Engineer: The target is a nucleotidyltransferase domain-containing protein from the Terrabacteria group.

Target sequence: MGAEGAREPVTAGAENAPHTGATGIPDQVRSALRACFQAYPWVKRVLVFGSRARGDAEERSDIDLAVEAPGASEHQWLELYFAIEELDTLLKIDLVRLEHASDELRREILSHGVTVYERS

Starting minibinder: QSALVRFLISVYESKGFRSPNLEDRVSQFLSQAEYIEENPEEENYEKIKKALERRGERIEKDIKKELQ

Analyst: Every structure and outcome here is a computed prediction, with nothing measured.

Engineer: In predicted binding, is R55E an improvement or a regression over the starting design, our reference?

Analyst: A large regression. The binder's Arg55, in helix 3, lies against the target's Tyr81 and forms salt bridges with Glu85 and Asp94. Glutamate probably turns that attraction into repulsion, and no reliable pose emerges.

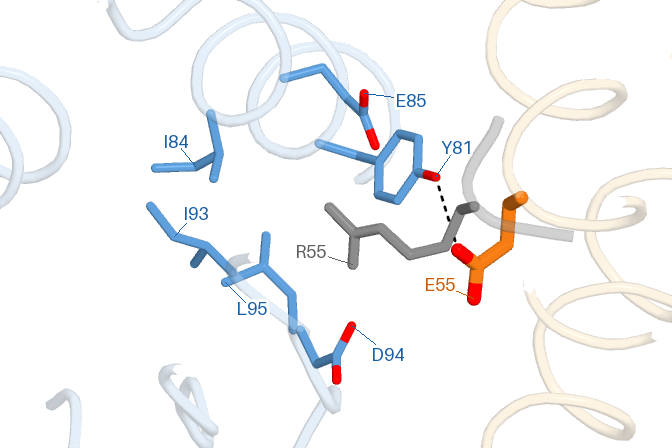
R55E near the target's Tyr81, Glu85 and Asp94, with the old side chain gray, the new one orange and target residues blue. Dashes in these pictures mark polar contacts in a single prediction; the text goes by what most predictions agree on, which may be fewer bonds.

Engineer: What does Q32N/L52Y do to predicted affinity?

Analyst: Nothing meaningful, so the reference stays. In helix 2, the shorter Asn32 keeps the target's Leu78 but loses Trp77. In helix 3, Tyr52 retains leucine's contact with Leu78 and also reaches Tyr81. The loss and gain may cancel.

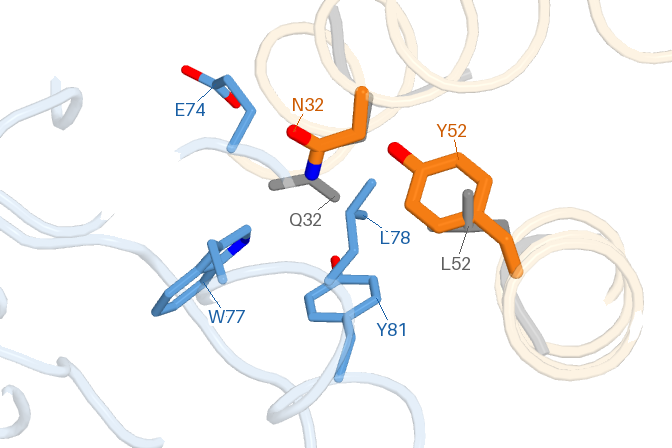
Q32N/L52Y with the target's Trp77, Leu78 and Tyr81.

Engineer: Does I48M/R55E push modelled affinity up or down?

Analyst: Far down, with no dependable placement. Methionine replaces the branched Ile48, which rests on the target's Leu78, but R55E alone is already very costly, so this says little about methionine.

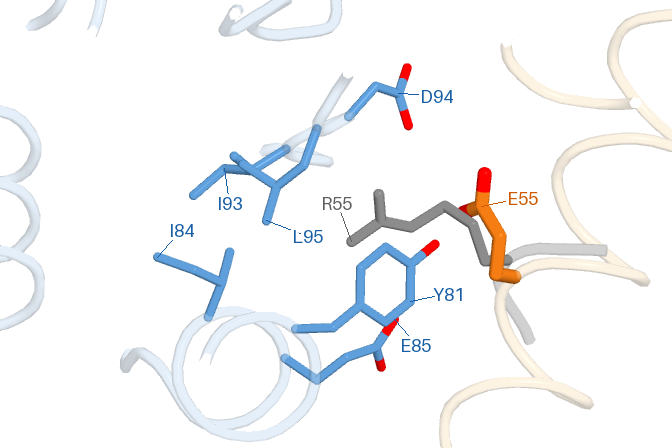
R55E beside the target's Tyr81, Glu85 and Asp94.

Engineer: Is R58Q deleterious to predicted binding?

Analyst: Yes, severely. Arg58 in helix 3 pairs with the target's Glu85 and Asp94 and leans on Lys92. Neutral glutamine cannot form those salt bridges, which may be why the pose becomes uncertain.

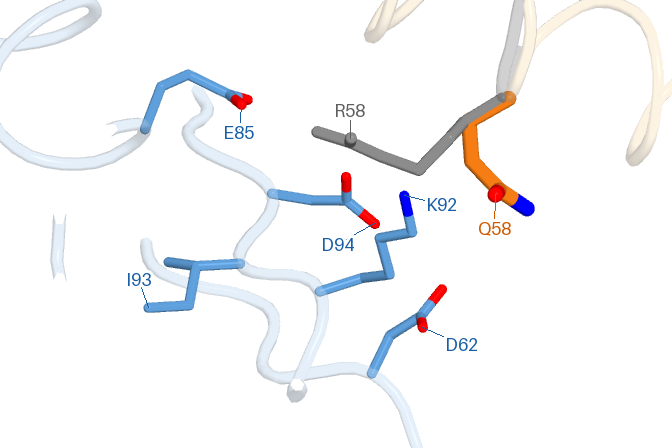
R58Q with the target's Glu85, Lys92 and Asp94.

Engineer: Is R54F a modelled improvement or a regression?

Analyst: A regression. Arg54, also in helix 3, forms a salt bridge with the target's Glu85. Phenylalanine still touches that residue, but nonpolar contact seems a poor substitute for charge pairing.

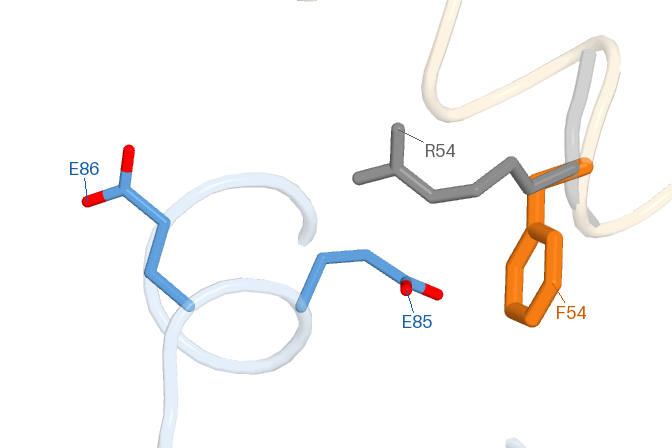
R54F near the target's Glu85 and Glu86.

Engineer: What does R55L do to computed affinity?

Analyst: Lowers it sharply, leaving no trustworthy pose. Leucine could plausibly meet the target's Tyr81 but offers Glu85 and Asp94 no charge. Merely avoiding repulsion appears insufficient.

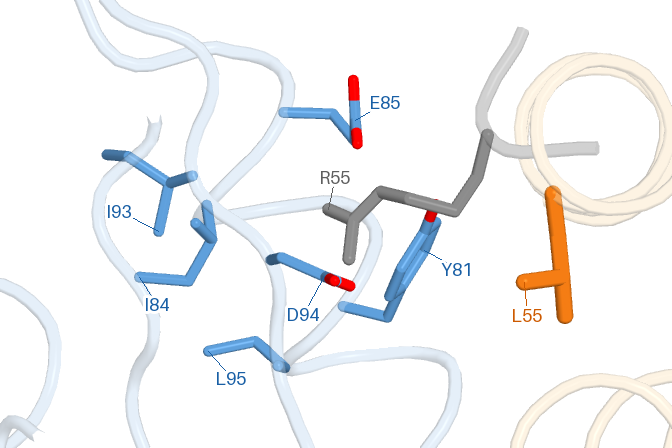
R55L among the target's Tyr81, Glu85 and Asp94.

Engineer: Which way does Q28R/A51L push predicted affinity?

Analyst: Steeply down, and the placement is unresolved. Gln28 in helix 2 hydrogen-bonds to the backbone of the target's Arg97 and touches His100, while Ala51 in helix 3 meets Glu85. Another arginine near Arg97 may be repelled, but the leucine could contribute too.

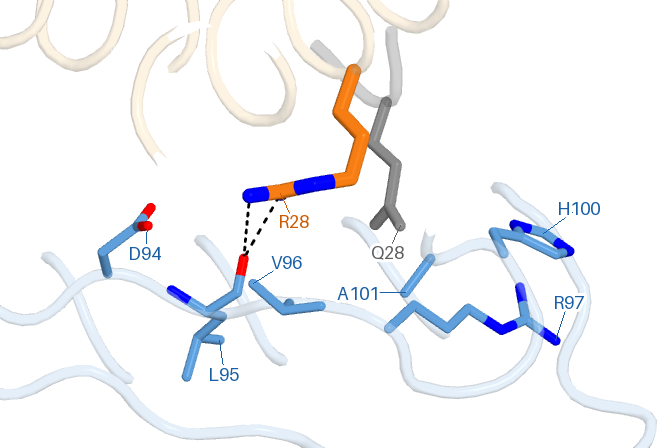
Q28R near the target's Val96, Arg97 and His100.

Engineer: Is Y35M/I36T deleterious to modelled binding?

Analyst: Yes, strongly, with no convincing pose. In helix 2, Tyr35 covers the target's Glu74 and Leu78, and Ile36 only grazes Leu78. Losing the broad ring is a plausible cause, though neither edit is isolated.

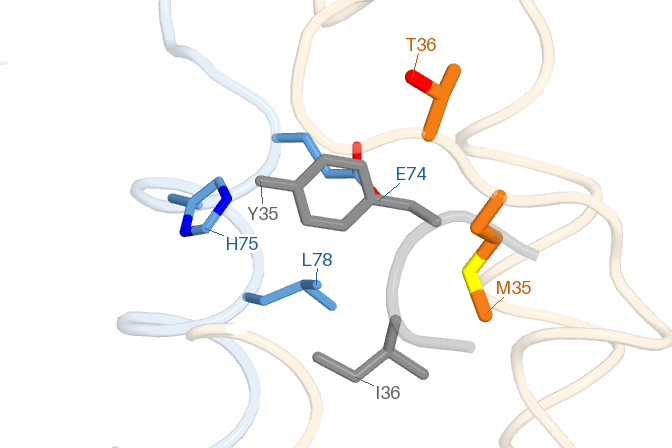
Y35M/I36T with the target's Glu74, His75 and Leu78.

Engineer: For predicted binding, is Q28R/I48E an improvement or a regression?

Analyst: A large regression, without a settled pose. Arginine again replaces the glutamine bonded to the target's Arg97 backbone, while glutamate puts a charge where Ile48 meets the nonpolar Leu78. Either could be responsible.

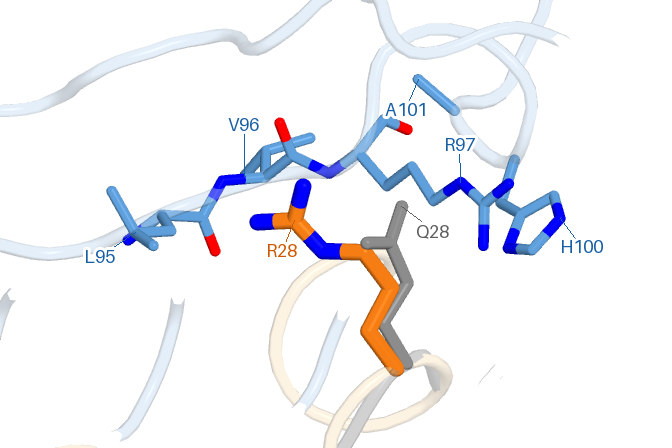
Q28R laid onto the earlier design's pose, near the target's Arg97 and His100.

Engineer: What does R55K/R58I do to modelled affinity?

Analyst: Lowers it greatly, and the docking is unreliable. Isoleucine removes Arg58's salt bridges to the target's Glu85 and Asp94, while lysine keeps the charge at 55 but has fewer hydrogen-bond donors. Since losing Arg58 alone is costly, lysine's own effect is unclear.

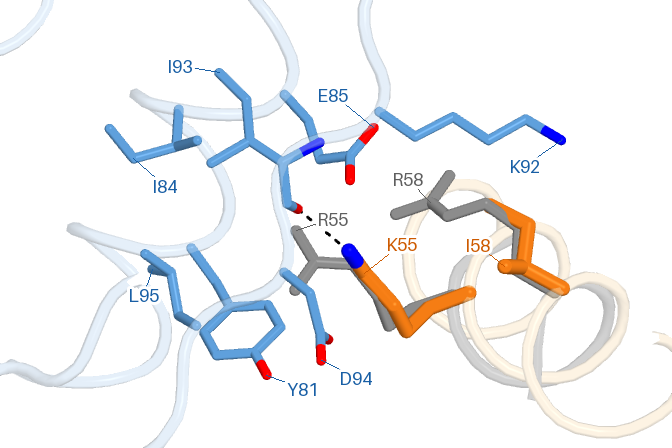
R55K/R58I with the target's Tyr81, Glu85, Lys92 and Asp94.

Engineer: Does E43I/N44H move computed affinity up or down?

Analyst: Down, with an uncertain pose. In the binder's loop, Glu43 only brushes the target's His75 and Glu79, and Asn44 brushes Glu79. Such faint contacts don't explain the drop.

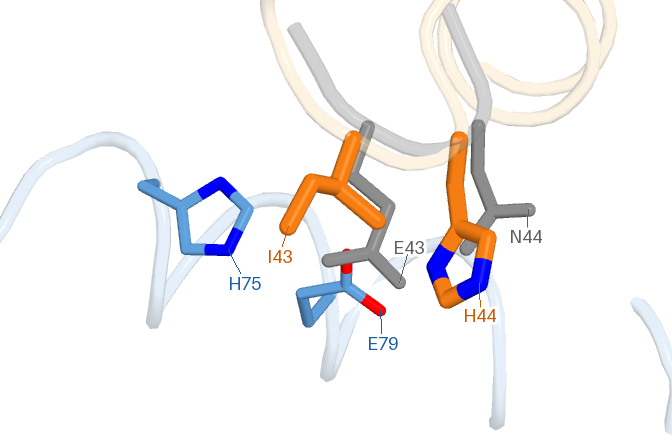
E43I/N44H beside the target's His75 and Glu79.

Engineer: Is E42S/R55I deleterious to predicted binding?

Analyst: Yes, though less than the earlier edits at 55. The loop's Glu42 hydrogen-bonds to the target's His75, which serine may not reach, and isoleucine cannot pair with Glu85 or Asp94. With no firm pose, the milder loss goes unexplained.

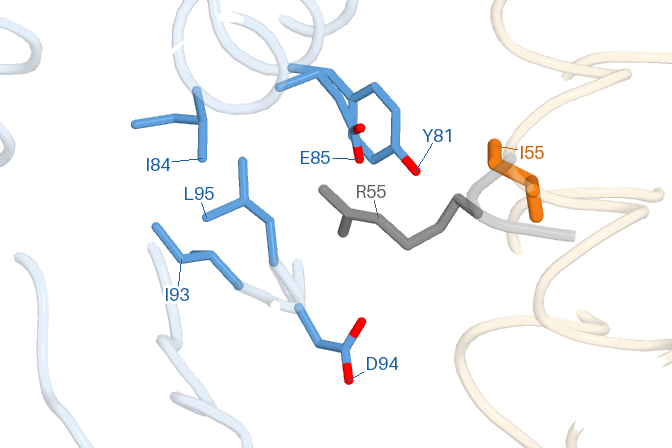
R55I near the target's Tyr81, Glu85 and Asp94.

Engineer: Is E42D a predicted improvement or a regression?

Analyst: A regression, so the starting design remains the reference. Aspartate keeps the charge but is one carbon shorter, perhaps making the target's His75 harder to reach in this design. The pose is too doubtful to tell.

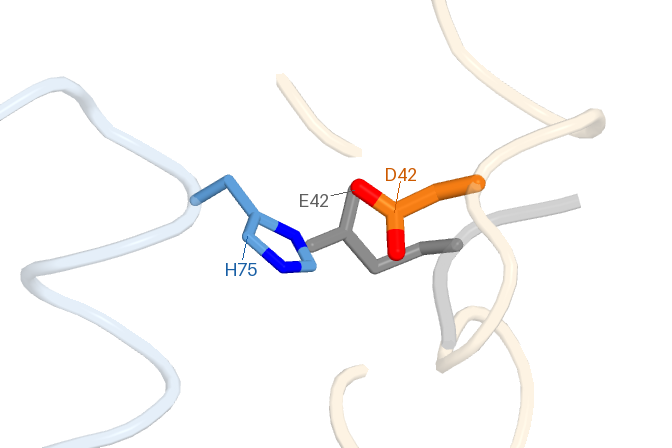
E42D beside the target's His75.

Engineer: What does D24Q/A51F do to computed affinity?

Analyst: Raises it, and this candidate becomes the reference. In helix 2, Asp24 touches the target's Ala101 and Leu105 and hydrogen-bonds to Ser102. The longer Gln24 gives up the Ser102 side-chain bond, keeps the backbone one, and adds Val96 contact and a bond to His100's backbone. Phe51 extends alanine's Glu85 contact to the target's Tyr81.

Elsewhere, the binder's Gln28 leaves His100 and bonds to Leu95's backbone, Arg55 bonds to Tyr81, and Arg58 trades Glu85 for Asp62. Fuller packing probably helps, but neither edit can take sole credit.

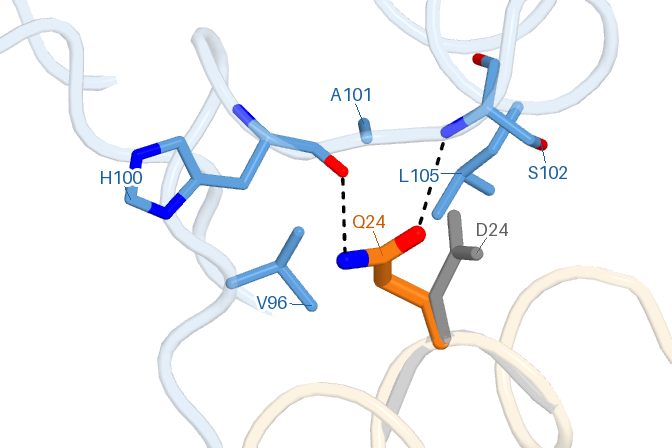
D24Q with the target's Val96, His100, Ala101, Ser102 and Leu105.

Engineer: Does Q28E/F51W push predicted affinity up or down?

Analyst: Down, so the reference holds. Glu28 touches the target's Val96 and keeps the Arg97 backbone bond but loses the one to Leu95, plausibly because it lacks glutamine's amide donor. Trp51 adds Leu78 contact and a hydrogen bond to Glu85, yet the pair still falls short.

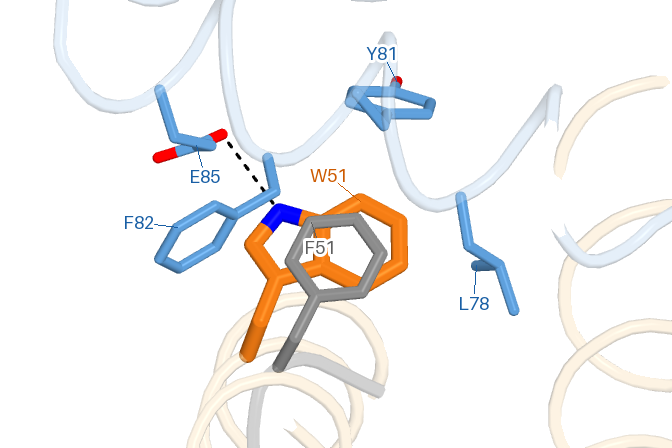
F51W among the target's Leu78, Tyr81, Phe82 and Glu85.

Engineer: Is Q32S deleterious to modelled binding?

Analyst: No, it is advantageous and is carried forward. In the reference, Gln32 just rests on the target's Leu78. Serine keeps that contact and hydrogen-bonds to Glu74 through both side chain and backbone, suggesting that a small hydroxyl suits this spot. The binder's Gln28 also gains Val96, and Tyr35 gains His75 as Glu42 loses its packing there.

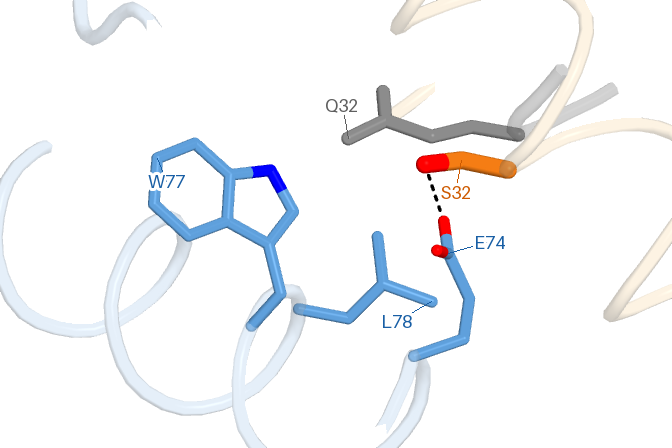
Q32S with the target's Glu74, Trp77 and Leu78.

Engineer: In predicted binding, is K15G/E42D an improvement or a regression?

Analyst: An improvement, and the new reference. Loop position 15 makes no lasting target contact as either lysine or glycine, and Asp42 preserves the hydrogen bond to the target's His75. The binder's Asn44 now meets Phe82 and Lys47 pairs with Glu86, although Glu43 sits near the like-charged Glu79. E42D alone sets the starting design back, so the glycine or the intervening edits may account for the difference.

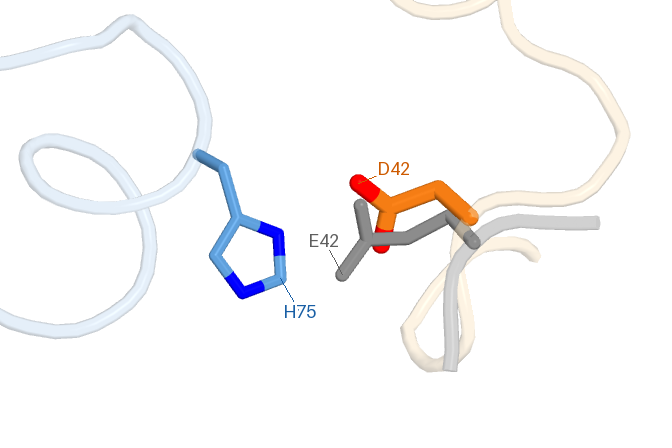
E42D next to the target's His75.

Engineer: What does Q24W/R58E do to modelled affinity?

Analyst: Lowers it sharply, so both edits are dropped. Trp24 keeps the target's Val96 and Leu105 but loses Ala101 and the His100 backbone bond. Glu58 forfeits the salt bridges to Asp62 and Asp94 and scarcely reaches Lys92. The binder's Asn21 also leaves Phe49, and Gln28 leaves Arg97. Charge reversal is a likely contributor, though the bulky tryptophan may be too.

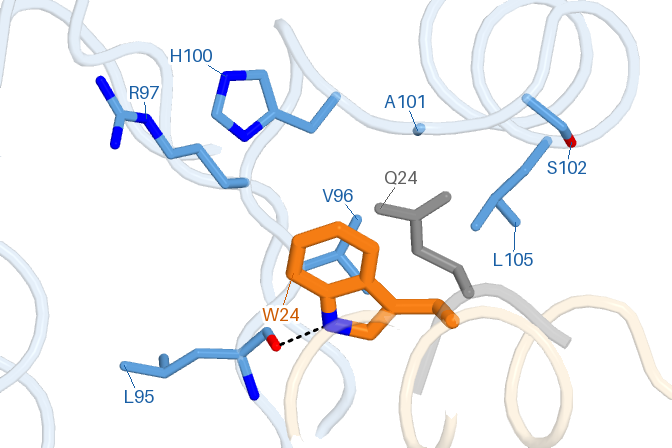
Q24W near the target's Val96, His100, Ala101 and Leu105.

Engineer: Which design is best overall?

Analyst: The one carrying K15G/D24Q/Q32S/E42D/A51F. It is predicted to bind far better than the start, with a confidently modelled interface.

Final sequence: QSALVRFLISVYESGGFRSPNLEQRVSQFLSSAEYIEENPEDENYEKIKKFLERRGERIEKDIKKELQ

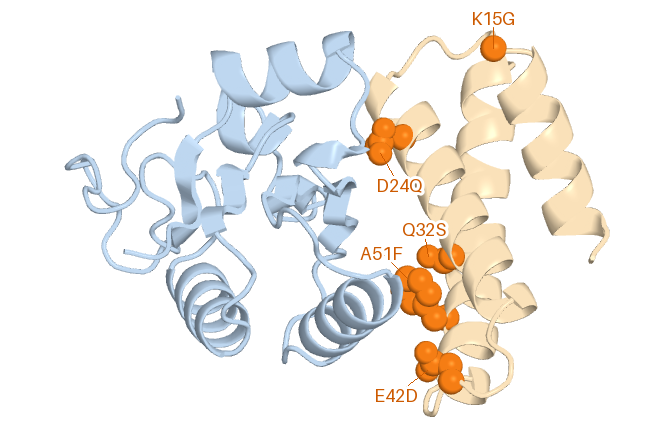
The final complex, with the target pale blue, the binder pale orange and side chains that differ from the start as orange spheres.

Engineer: What does this target want from a binder?

Analyst: The predictions favor arginines at binder positions 54, 55 and 58, facing the target's acidic Asp62, Glu85 and Asp94. Beside them, they favor nonpolar and aromatic side chains, the binder's Tyr35, Ile48 and Phe51, over the target's Leu78, Tyr81 and Phe82. Along helix 2, they favor glutamines at 24 and 28 for bonding to the target's backbone, and serine at 32 for Glu74. An acidic residue at 42 meets the target's His75, with the preferred length apparently depending on the rest of the design.

Above all, they argue against neutralizing or reversing the charge at 55 or 58. Charged residues at 28 and tryptophan at 24 or 51 also look unpromising, though that evidence comes only from paired edits.